# Editing a nanobody against a bacterial nucleotidyl transferase domain

The target is a bacterial polymerase nucleotidyl transferase domain-containing protein.

Target sequence: MEYEPIFTEPGFHDIKFEDFENIFVNPFDNPNRRKFLFENFKKLWYKLEKMGADFEIWIDGSFMTEKTEPKDIDMAILHTPEQINRLSSEKKEILKYLFANPQGTKSRCCCDVYFIPNIHPAEMNYWKNWFGYSRNKQPRGIAKLFIHA

Starting nanobody, numbered sequentially rather than by an antibody scheme: QVKLEESGGGLVQAGGSLRLSCAASERADRIYSMAWFRQAPGAEREFVAVIFWRFGSTYYADSVKGRFTISRDNAKVTVYLQMNNLKREDTAVYFCAVHLEPYILVYLGFGYYWGQGTQVTVSS

In silico complex, binder last:
């Protein structure tokens, strides 16, 4: 069953973290699942904020639709390899814990994460198309959030 | 399990060149990236270079930029490391690695299938 998208216009929609709950949680009549997903996303967000690296976060999937109870948040987390390589060993271990096992990440945070190096425009265009279209090749809105070091 | 077979190591004079090869026993369309790491005696394994398979994008450690080139042969499912202007500090066991899933840890050495390693020794 395909649900109507929250954003009717395709492409990137810049979202501030402080507006996230009011866009994706509070408008729903029975928001318990979405609140649960947001609390887990918030924990992930705060851990990323403390890294001292820039992150660009893209969100798609059923979470971006009117589906009341999505299973997870589908996301890409884009990063700069140079910034990651400069992190302390402690911070690198935190990233390893968070992202080395995608099934573990999905189990802990209900986030289905593609952790993507921003190394070349062709790679970025590939992932934009992956996130910007439904399985039926319909253009879709993508939420885009930023974490600045 | 993925099997990796490295070759091309050896002894070389400083300023010389070597080319490493690594063939993977995996289908090319299953590969996210292939990489080279190295480990000097008494040191931790460190990242050298990676090639992302779909578009051939590359990334290098600062210590080897401009001297080393990573490349691939898609049909042979083989990664190469061309090492030029070799220095004594490049002496290490070089490990081929392959990654089948998109992970941040491409640069941090986790989640790879590893080869057995090939020795590179750079003499004065």
């Amino acid at each position: 069953m395909e649900y109507e998208p929250i954003f009717t216009e395709p492409g990137f929609h810049d979202i501030k973290f402080e507006d996230f709950e009011n866009i994706f949680v509070n408008p729903f009549d029975n928001p318990n699942r979405r609140k649960f997903l947001f609390e887990n996303f918030k924990k992930l967000w705060y851990k990323l904020e403390k890294m001292g690296a820039d992150f660009e976060i893209w969100i798609d999937g059923s979470f971006m639709t009117e589906k009341t109870e999505p299973k997870d948040i589908d996301m890409a987390i884009l990063h700069t390899p140079e910034q990651i390589n400069r992190l302390s060993s402690e911070k690198k271990e935190i990233l390893k814990y968070l992202f080395a096992n995608p099934q573990g990440t999905k189990s802990r945070c209900c986030c289905d994460v593609y952790f993507i190096p921003n190394i070349h425009p062709a790679e970025m265009n590939y992932w934009k198309n992956w996130f910007g279209y439904s399985r039926n090749k319909q253009p879709r809105g993508i939420a885009k959030l930023f974490i600045h070091a | 399990q993925v099997k990796l077979e490295e070759s091309g190591g050896g002894l070389v004079q400083a300023g010389g060149s070597l080319r490493l090869s690594c063939a993977a026993s995996e289908r090319a369309d299953r590969i996210y990236s292939m990489a080279w790491f190295r480990q000097a005696p008494g040191a931790e394994r460190e990242f050298v270079a990676v090639i992302f398979w779909r578009f051939g994008s590359t990334y290098y450690a600062d210590s080897v930029k401009g001297r080393f080139t990573i490349s691939r042969d898609n049909a042979k499912v083989t990664v190469y490391l061309q090492m030029n202007n070799l220095k004594r500090e490049d002496t290490a066991v070089y490990f081929c690695a392959v990654h089948l899933e998109p992970y941040i840890l491409v640069y941090l050495g986790f989640g790879y299938y590893w080869g057995q390693g090939t020795q590179v020794t750079v003499s004065s």

All structures and binding outcomes here are predicted by computation, and none is measured.

## Round 1: F110Y

The starting nanobody is the first template, the design on which edits are made. Its Phe110, in CDR3, rests against the target's Lys96 and Ala100. With tyrosine there, predicted affinity is essentially unchanged, and the template stays. Tyr110 keeps those contacts and hydrogen-bonds to the target's Glu93, a bond that may offer little over bonding to water.

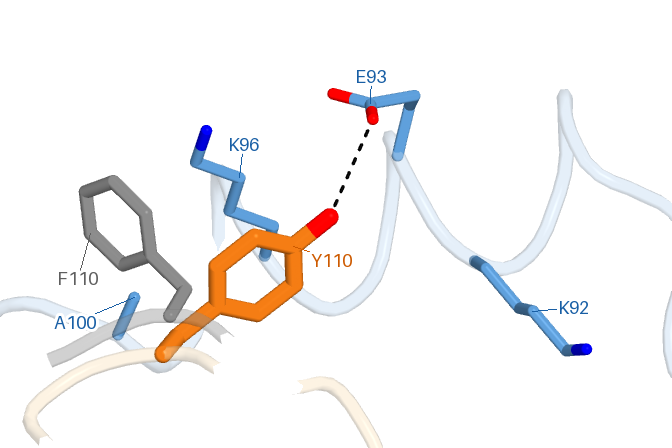
F110Y near the target's Glu93, Lys96 and Ala100, with the old side chain gray, the new one orange and target residues blue. Only one of the repeated predictions is pictured each time, with dashes for its possible hydrogen bonds; only those that persist from model to model count as bonds in the text.

## Round 2: Y103K

The binder's Tyr103, in CDR3, touches the target's Pro102. Lysine brings a large predicted gain, and this design becomes the template.

Lys103 keeps that contact, lies against the target's Tyr114 and forms a salt bridge with its Asp112. The binder's Tyr32 and the backbone of its own Pro102 also gain hydrogen bonds to the target's Phe115 backbone. Lysine probably suits this spot because its carbon chain can lie along the rings while its charged tip reaches the acid.

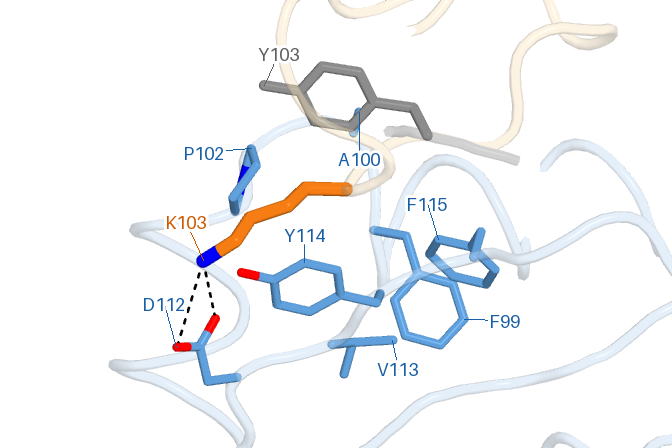
Y103K beside the target's Pro102, Asp112 and Tyr114.

## Round 3: Y32S + F110I

In CDR1, the binder's Tyr32 touches the target's Trp127 and hydrogen-bonds to its Phe115 backbone, while Phe110 meets target Lys96 and Ala100. The pair leaves predicted affinity about level and is not kept. Ile110 preserves the old contacts, but Ser32 has no lasting ones. Neither ring seems essential here, although opposing effects could cancel.

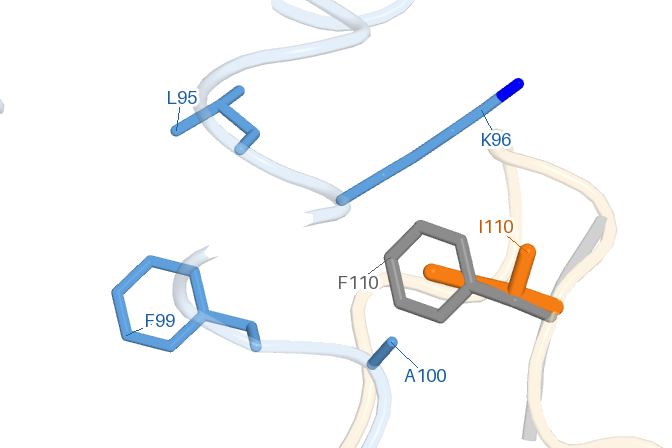
F110I with the target's Lys96 and Ala100.

## Round 4: Y112D

The binder's Tyr112, in CDR3, has no persistent contact with the target. Predicted affinity is higher with aspartate, so the edit joins the template. The new residue also stays clear of the target, and the binder's Tyr32 loses its hydrogen bond to target Phe115. The contacts do not explain the gain.

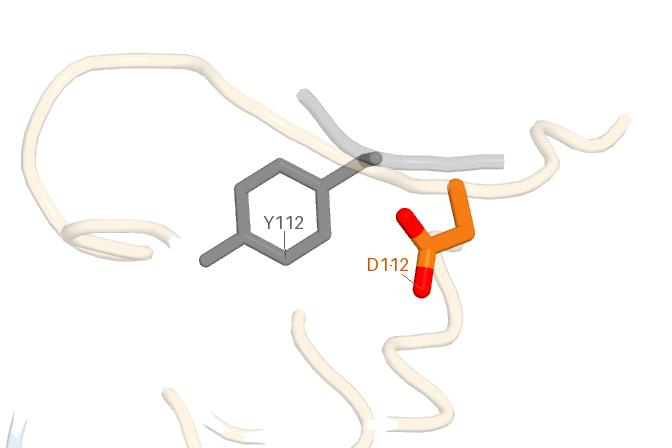
Y112D, with no target residue near enough to draw.

## Round 5: K103R + F110V

The binder's Lys103 pairs with target Asp112 and touches target Pro102 and Tyr114; Phe110 lies on target Lys96 and Ala100. Predicted affinity holds steady, and the template is retained. Arg103 keeps lysine's contacts and adds a hydrogen bond to Tyr114, while Val110 reaches only Ala100. Either long, positive side chain appears workable at 103, though the edits are not tested separately.

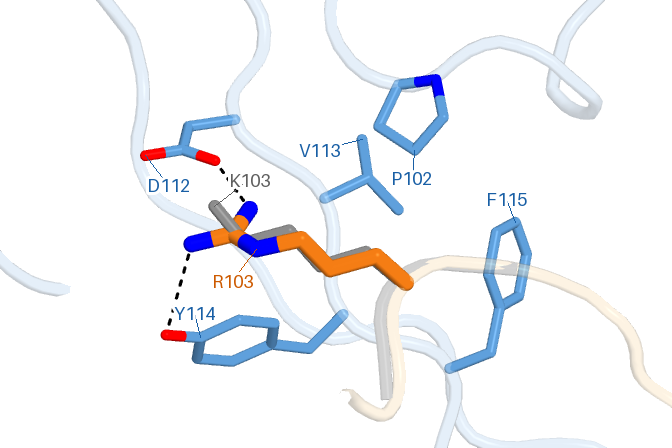
K103R among the target's Pro102, Asp112 and Tyr114.

## Round 6: K103S

Serine replaces the binder's Lys103, which spans the target's Pro102, Tyr114 and Asp112. The result is a large predicted loss, and lysine stays. Ser103 only grazes target Phe115, the salt bridge is gone, and the binder's Pro102 loses its backbone hydrogen bond. Serine probably lacks both the reach and the charge to anchor the loop.

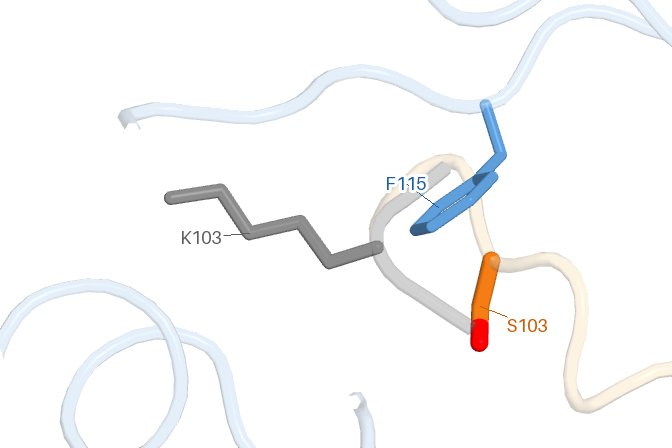
K103S near the target's Phe115, with the old binder superimposed on the new pose.

## Round 7: R54G

In CDR2, the binder's Arg54 lies against the target's Tyr126 and hydrogen-bonds to it. Predicted affinity is much lower with glycine, which is dropped. Gly54 makes no lasting contact, and the binder's Tyr59 slips off target Asn85. Losing the side chain likely removes a useful grip on Tyr126, and glycine may also loosen the loop.

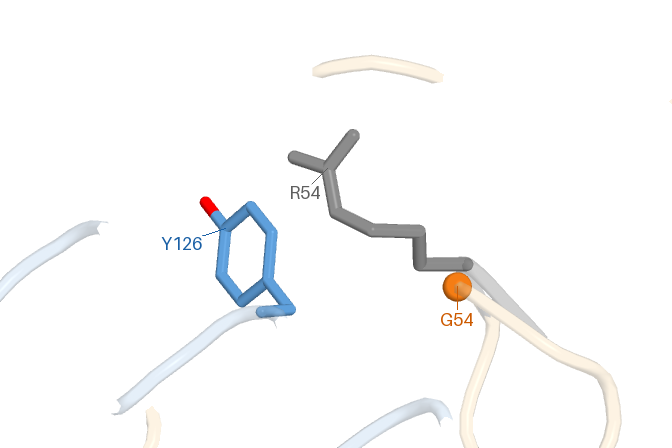
R54G beside the target's Tyr126.

## Round 8: Y107M

The binder's Tyr107, in CDR3, sits against the target's His79 and Pro81 and hydrogen-bonds to the histidine. Methionine gives a predicted loss, so tyrosine remains. Met107 touches only Pro81, and the binder's Tyr59 loses its hold on target Asn85. The site seems to favor a ring with a polar tip over a flexible, nonpolar chain.

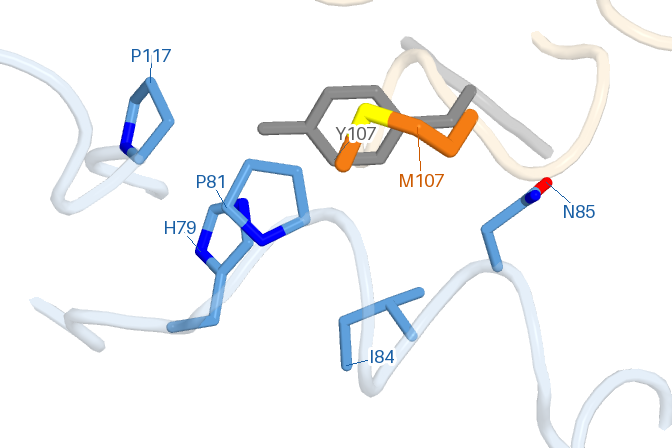
Y107M near the target's His79 and Pro81.

## Round 9: Y32L

The binder's Tyr32 now touches just the target's Trp127. With leucine, predicted affinity is far lower, and the edit is set aside. Leu32 has no stable partner, and the binder's Leu105 leaves target His79 and Leu95. Serine also lost Trp127 in round 3 without an overall penalty, so the wider shift may matter more than that contact.

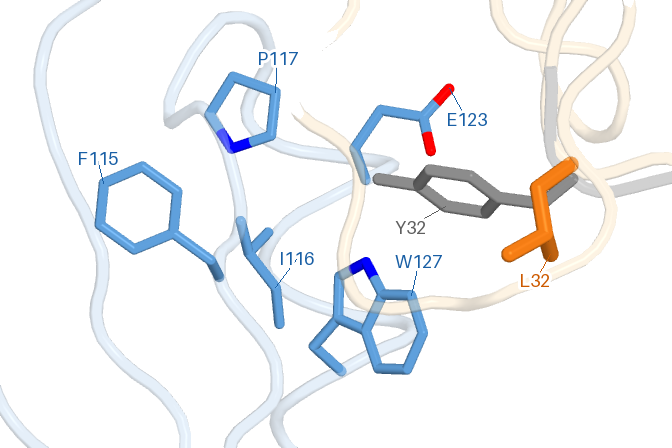
Y32L near the target's Phe115 and Trp127.

## Round 10: K103V

Valine takes the place of the binder's Lys103, the partner of target Asp112, Pro102 and Tyr114. Predicted affinity is lower, and the template stands. Val103 still touches Pro102 and Tyr114 but cannot form the salt bridge. Its milder loss compared with serine suggests that packing and charge both contribute.

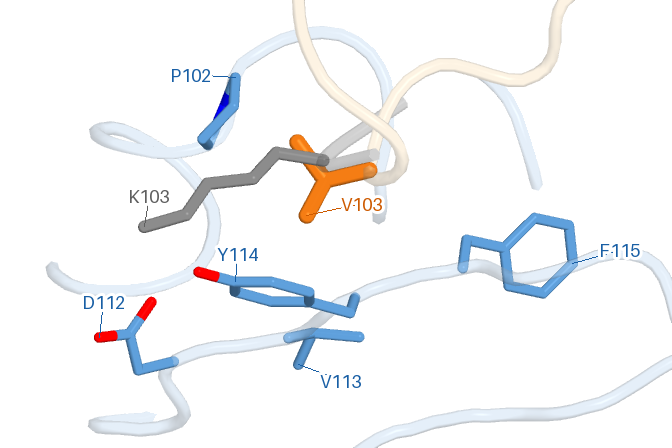
K103V with the target's Pro102, Asp112 and Tyr114.

## Round 11: Y32E

Glutamate replaces the binder's Tyr32, which rests on target Trp127. Predicted affinity hardly moves, so tyrosine is kept. Glu32 gives up that contact and sits near the like-charged Glu123 of the target. Repulsion might be expected, and the contacts do not show why no penalty appears.

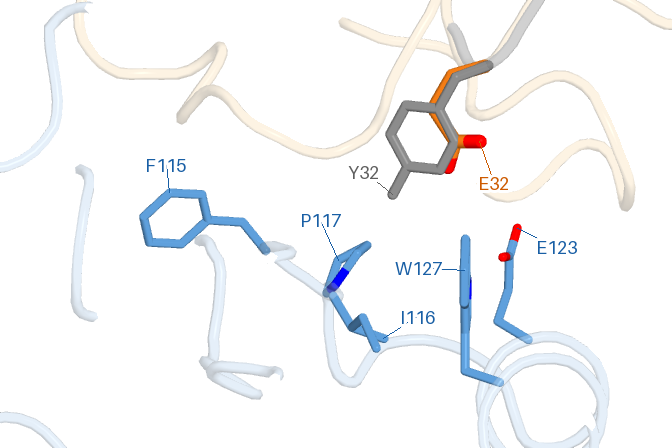
Y32E near the target's Glu123 and Trp127.

## Round 12: L108P

The binder's Leu108, in CDR3, nestles among the target's Ile84, Lys92, Leu95 and Lys96. A large predicted loss follows, and the edit is discarded. Pro108 merely brushes target Asn85, and the backbone hydrogen bond between binder Pro102 and target Phe115 disappears. Proline probably fails to fill this nonpolar patch, partly built from lysine carbon chains, and may bend the loop.

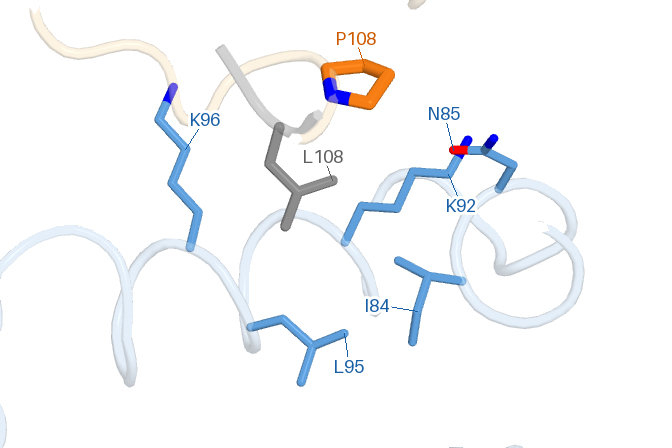
L108P with the target's Ile84, Asn85, Lys92, Leu95 and Lys96.

## Round 13: P102L + F110I

The binder's Pro102, in CDR3, touches target Tyr114 and Trp127 and bonds backbone to backbone with Phe115; Phe110 contacts target Lys96 and Ala100. Together the edits make predicted affinity much lower, and neither is kept.

Both new side chains retain the packing, but the bond to Phe115 is lost, as are the binder's Tyr32 and Tyr59 contacts with target Trp127 and Asn85. Proline's rigidity may help align the backbone, but neither edit is tested alone, so the cause stays open.

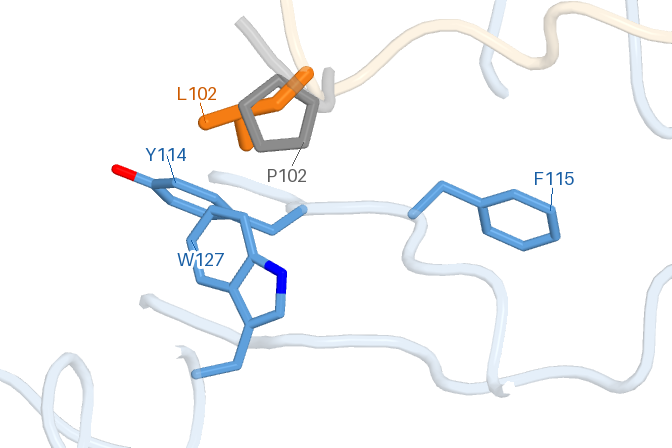
P102L beside the target's Tyr114, Phe115 and Trp127.

## Round 14: Y32K

Lysine replaces the binder's Tyr32, the neighbor of target Trp127. Predicted affinity falls far below that of the template, which stays. Lys32 finds no lasting partner, despite the target's nearby Glu123, and the binder's Pro102 again loses its backbone bond. The edit may disturb how CDR3 sits.

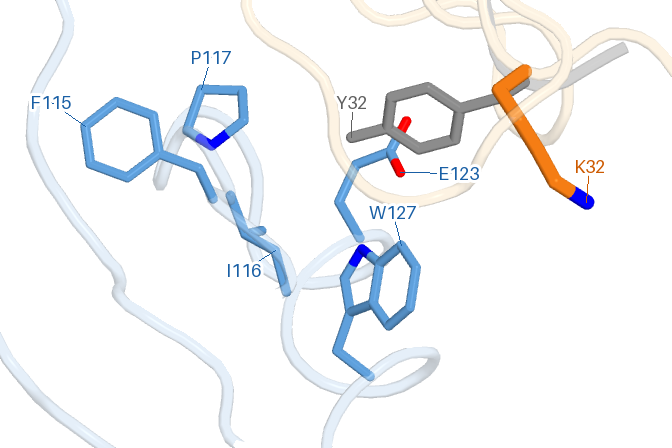
Y32K near the target's Phe115, Glu123 and Trp127.

## Round 15: F52R

In CDR2, the binder's Phe52 covers the target's Pro117 and Ile119. Arginine produces a large predicted loss and is not adopted. The complex cannot be modelled with confidence, so its contacts are unknown. A plausible reason is that a charged group suits this nonpolar surface poorly.

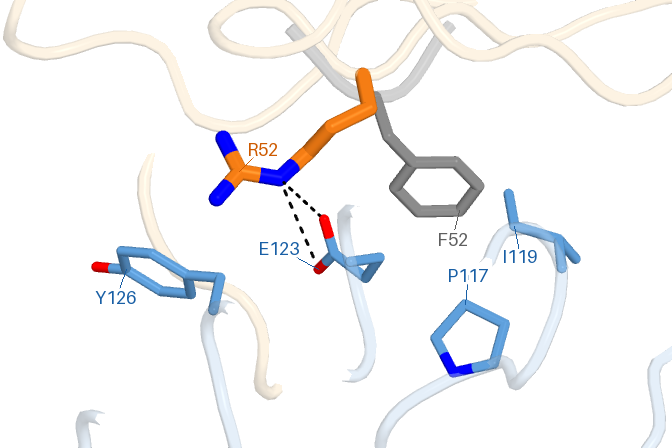
F52R with the target's Pro117 and Ile119.

## Round 16: H99L + F110M

Both positions lie in the binder's CDR3: His99 makes no steady contact, and Phe110 touches target Lys96 and Ala100. The pair yields a predicted gain and becomes the template. Leu99 remains off the target, Met110 touches only Ala100, and the binder's Tyr107 regains target Ile84. These small changes do not clearly explain the gain, and neither edit can be credited alone.

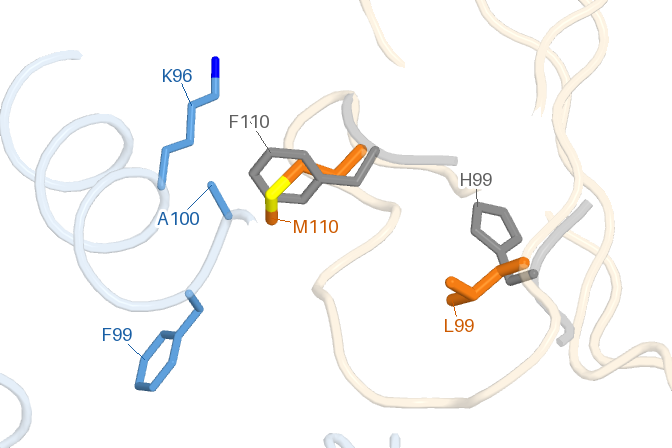
F110M + H99L, with the target's Lys96, Phe99 and Ala100.

## Round 17: Y32R

Arginine replaces the binder's Tyr32, still resting on target Trp127. Predicted affinity is far lower, and the template is unchanged. Arg32 keeps that contact, yet the binder loses both the Lys103 salt bridge and the Pro102 backbone bond. As with lysine, the damage seems to spread to CDR3.

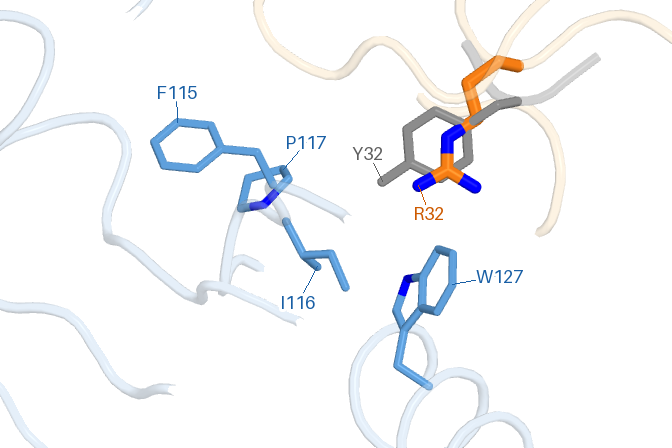
Y32R near the target's Phe115 and Trp127.

## The resulting design

The best design carries H99L + Y103K + F110M + Y112D. Its predicted affinity is far higher than the starting nanobody's, and its interface is modelled with confidence.

Final sequence: QVKLEESGGGLVQAGGSLRLSCAASERADRIYSMAWFRQAPGAEREFVAVIFWRFGSTYYADSVKGRFTISRDNAKVTVYLQMNNLKREDTAVYFCAVLLEPKILVYLGMGDYWGQGTQVTVSS

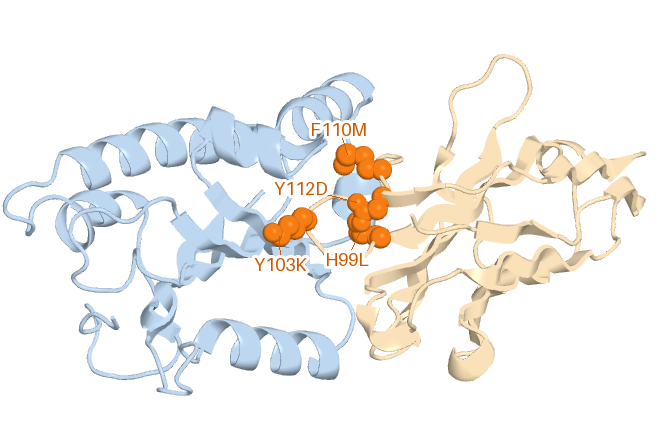
The final complex, with the target pale blue, the binder pale orange and side chains that differ from the start as orange spheres.

## What this target wants from a binder

In CDR3, the predictions favor a long, positive side chain at binder position 103, lying along target Pro102 and Tyr114 and reaching Asp112. They also favor keeping the binder's Pro102 backbone bonded to target Phe115, tyrosine at 107 against target His79 and Pro81, and leucine at 108 against target Ile84, Leu95 and the neighboring lysines. Binder position 110 appears tolerant. Aspartate at binder position 112 and the Leu99 and Met110 pair are favored for unclear reasons.

In CDR2, the predictions favor Phe52 over the target's nonpolar Pro117 and Ile119, and Arg54 against its Tyr126. The binder's Phe55, Ser57, Tyr59, Ile104 and Leu105 also touch the target, but their preferences are untested.

The predictions disfavor short, uncharged residues at binder position 103, methionine at 107, proline at 108, arginine at 52 and glycine at 54. At 32 they disfavor leucine, lysine and arginine, and no replacement tried improves on tyrosine.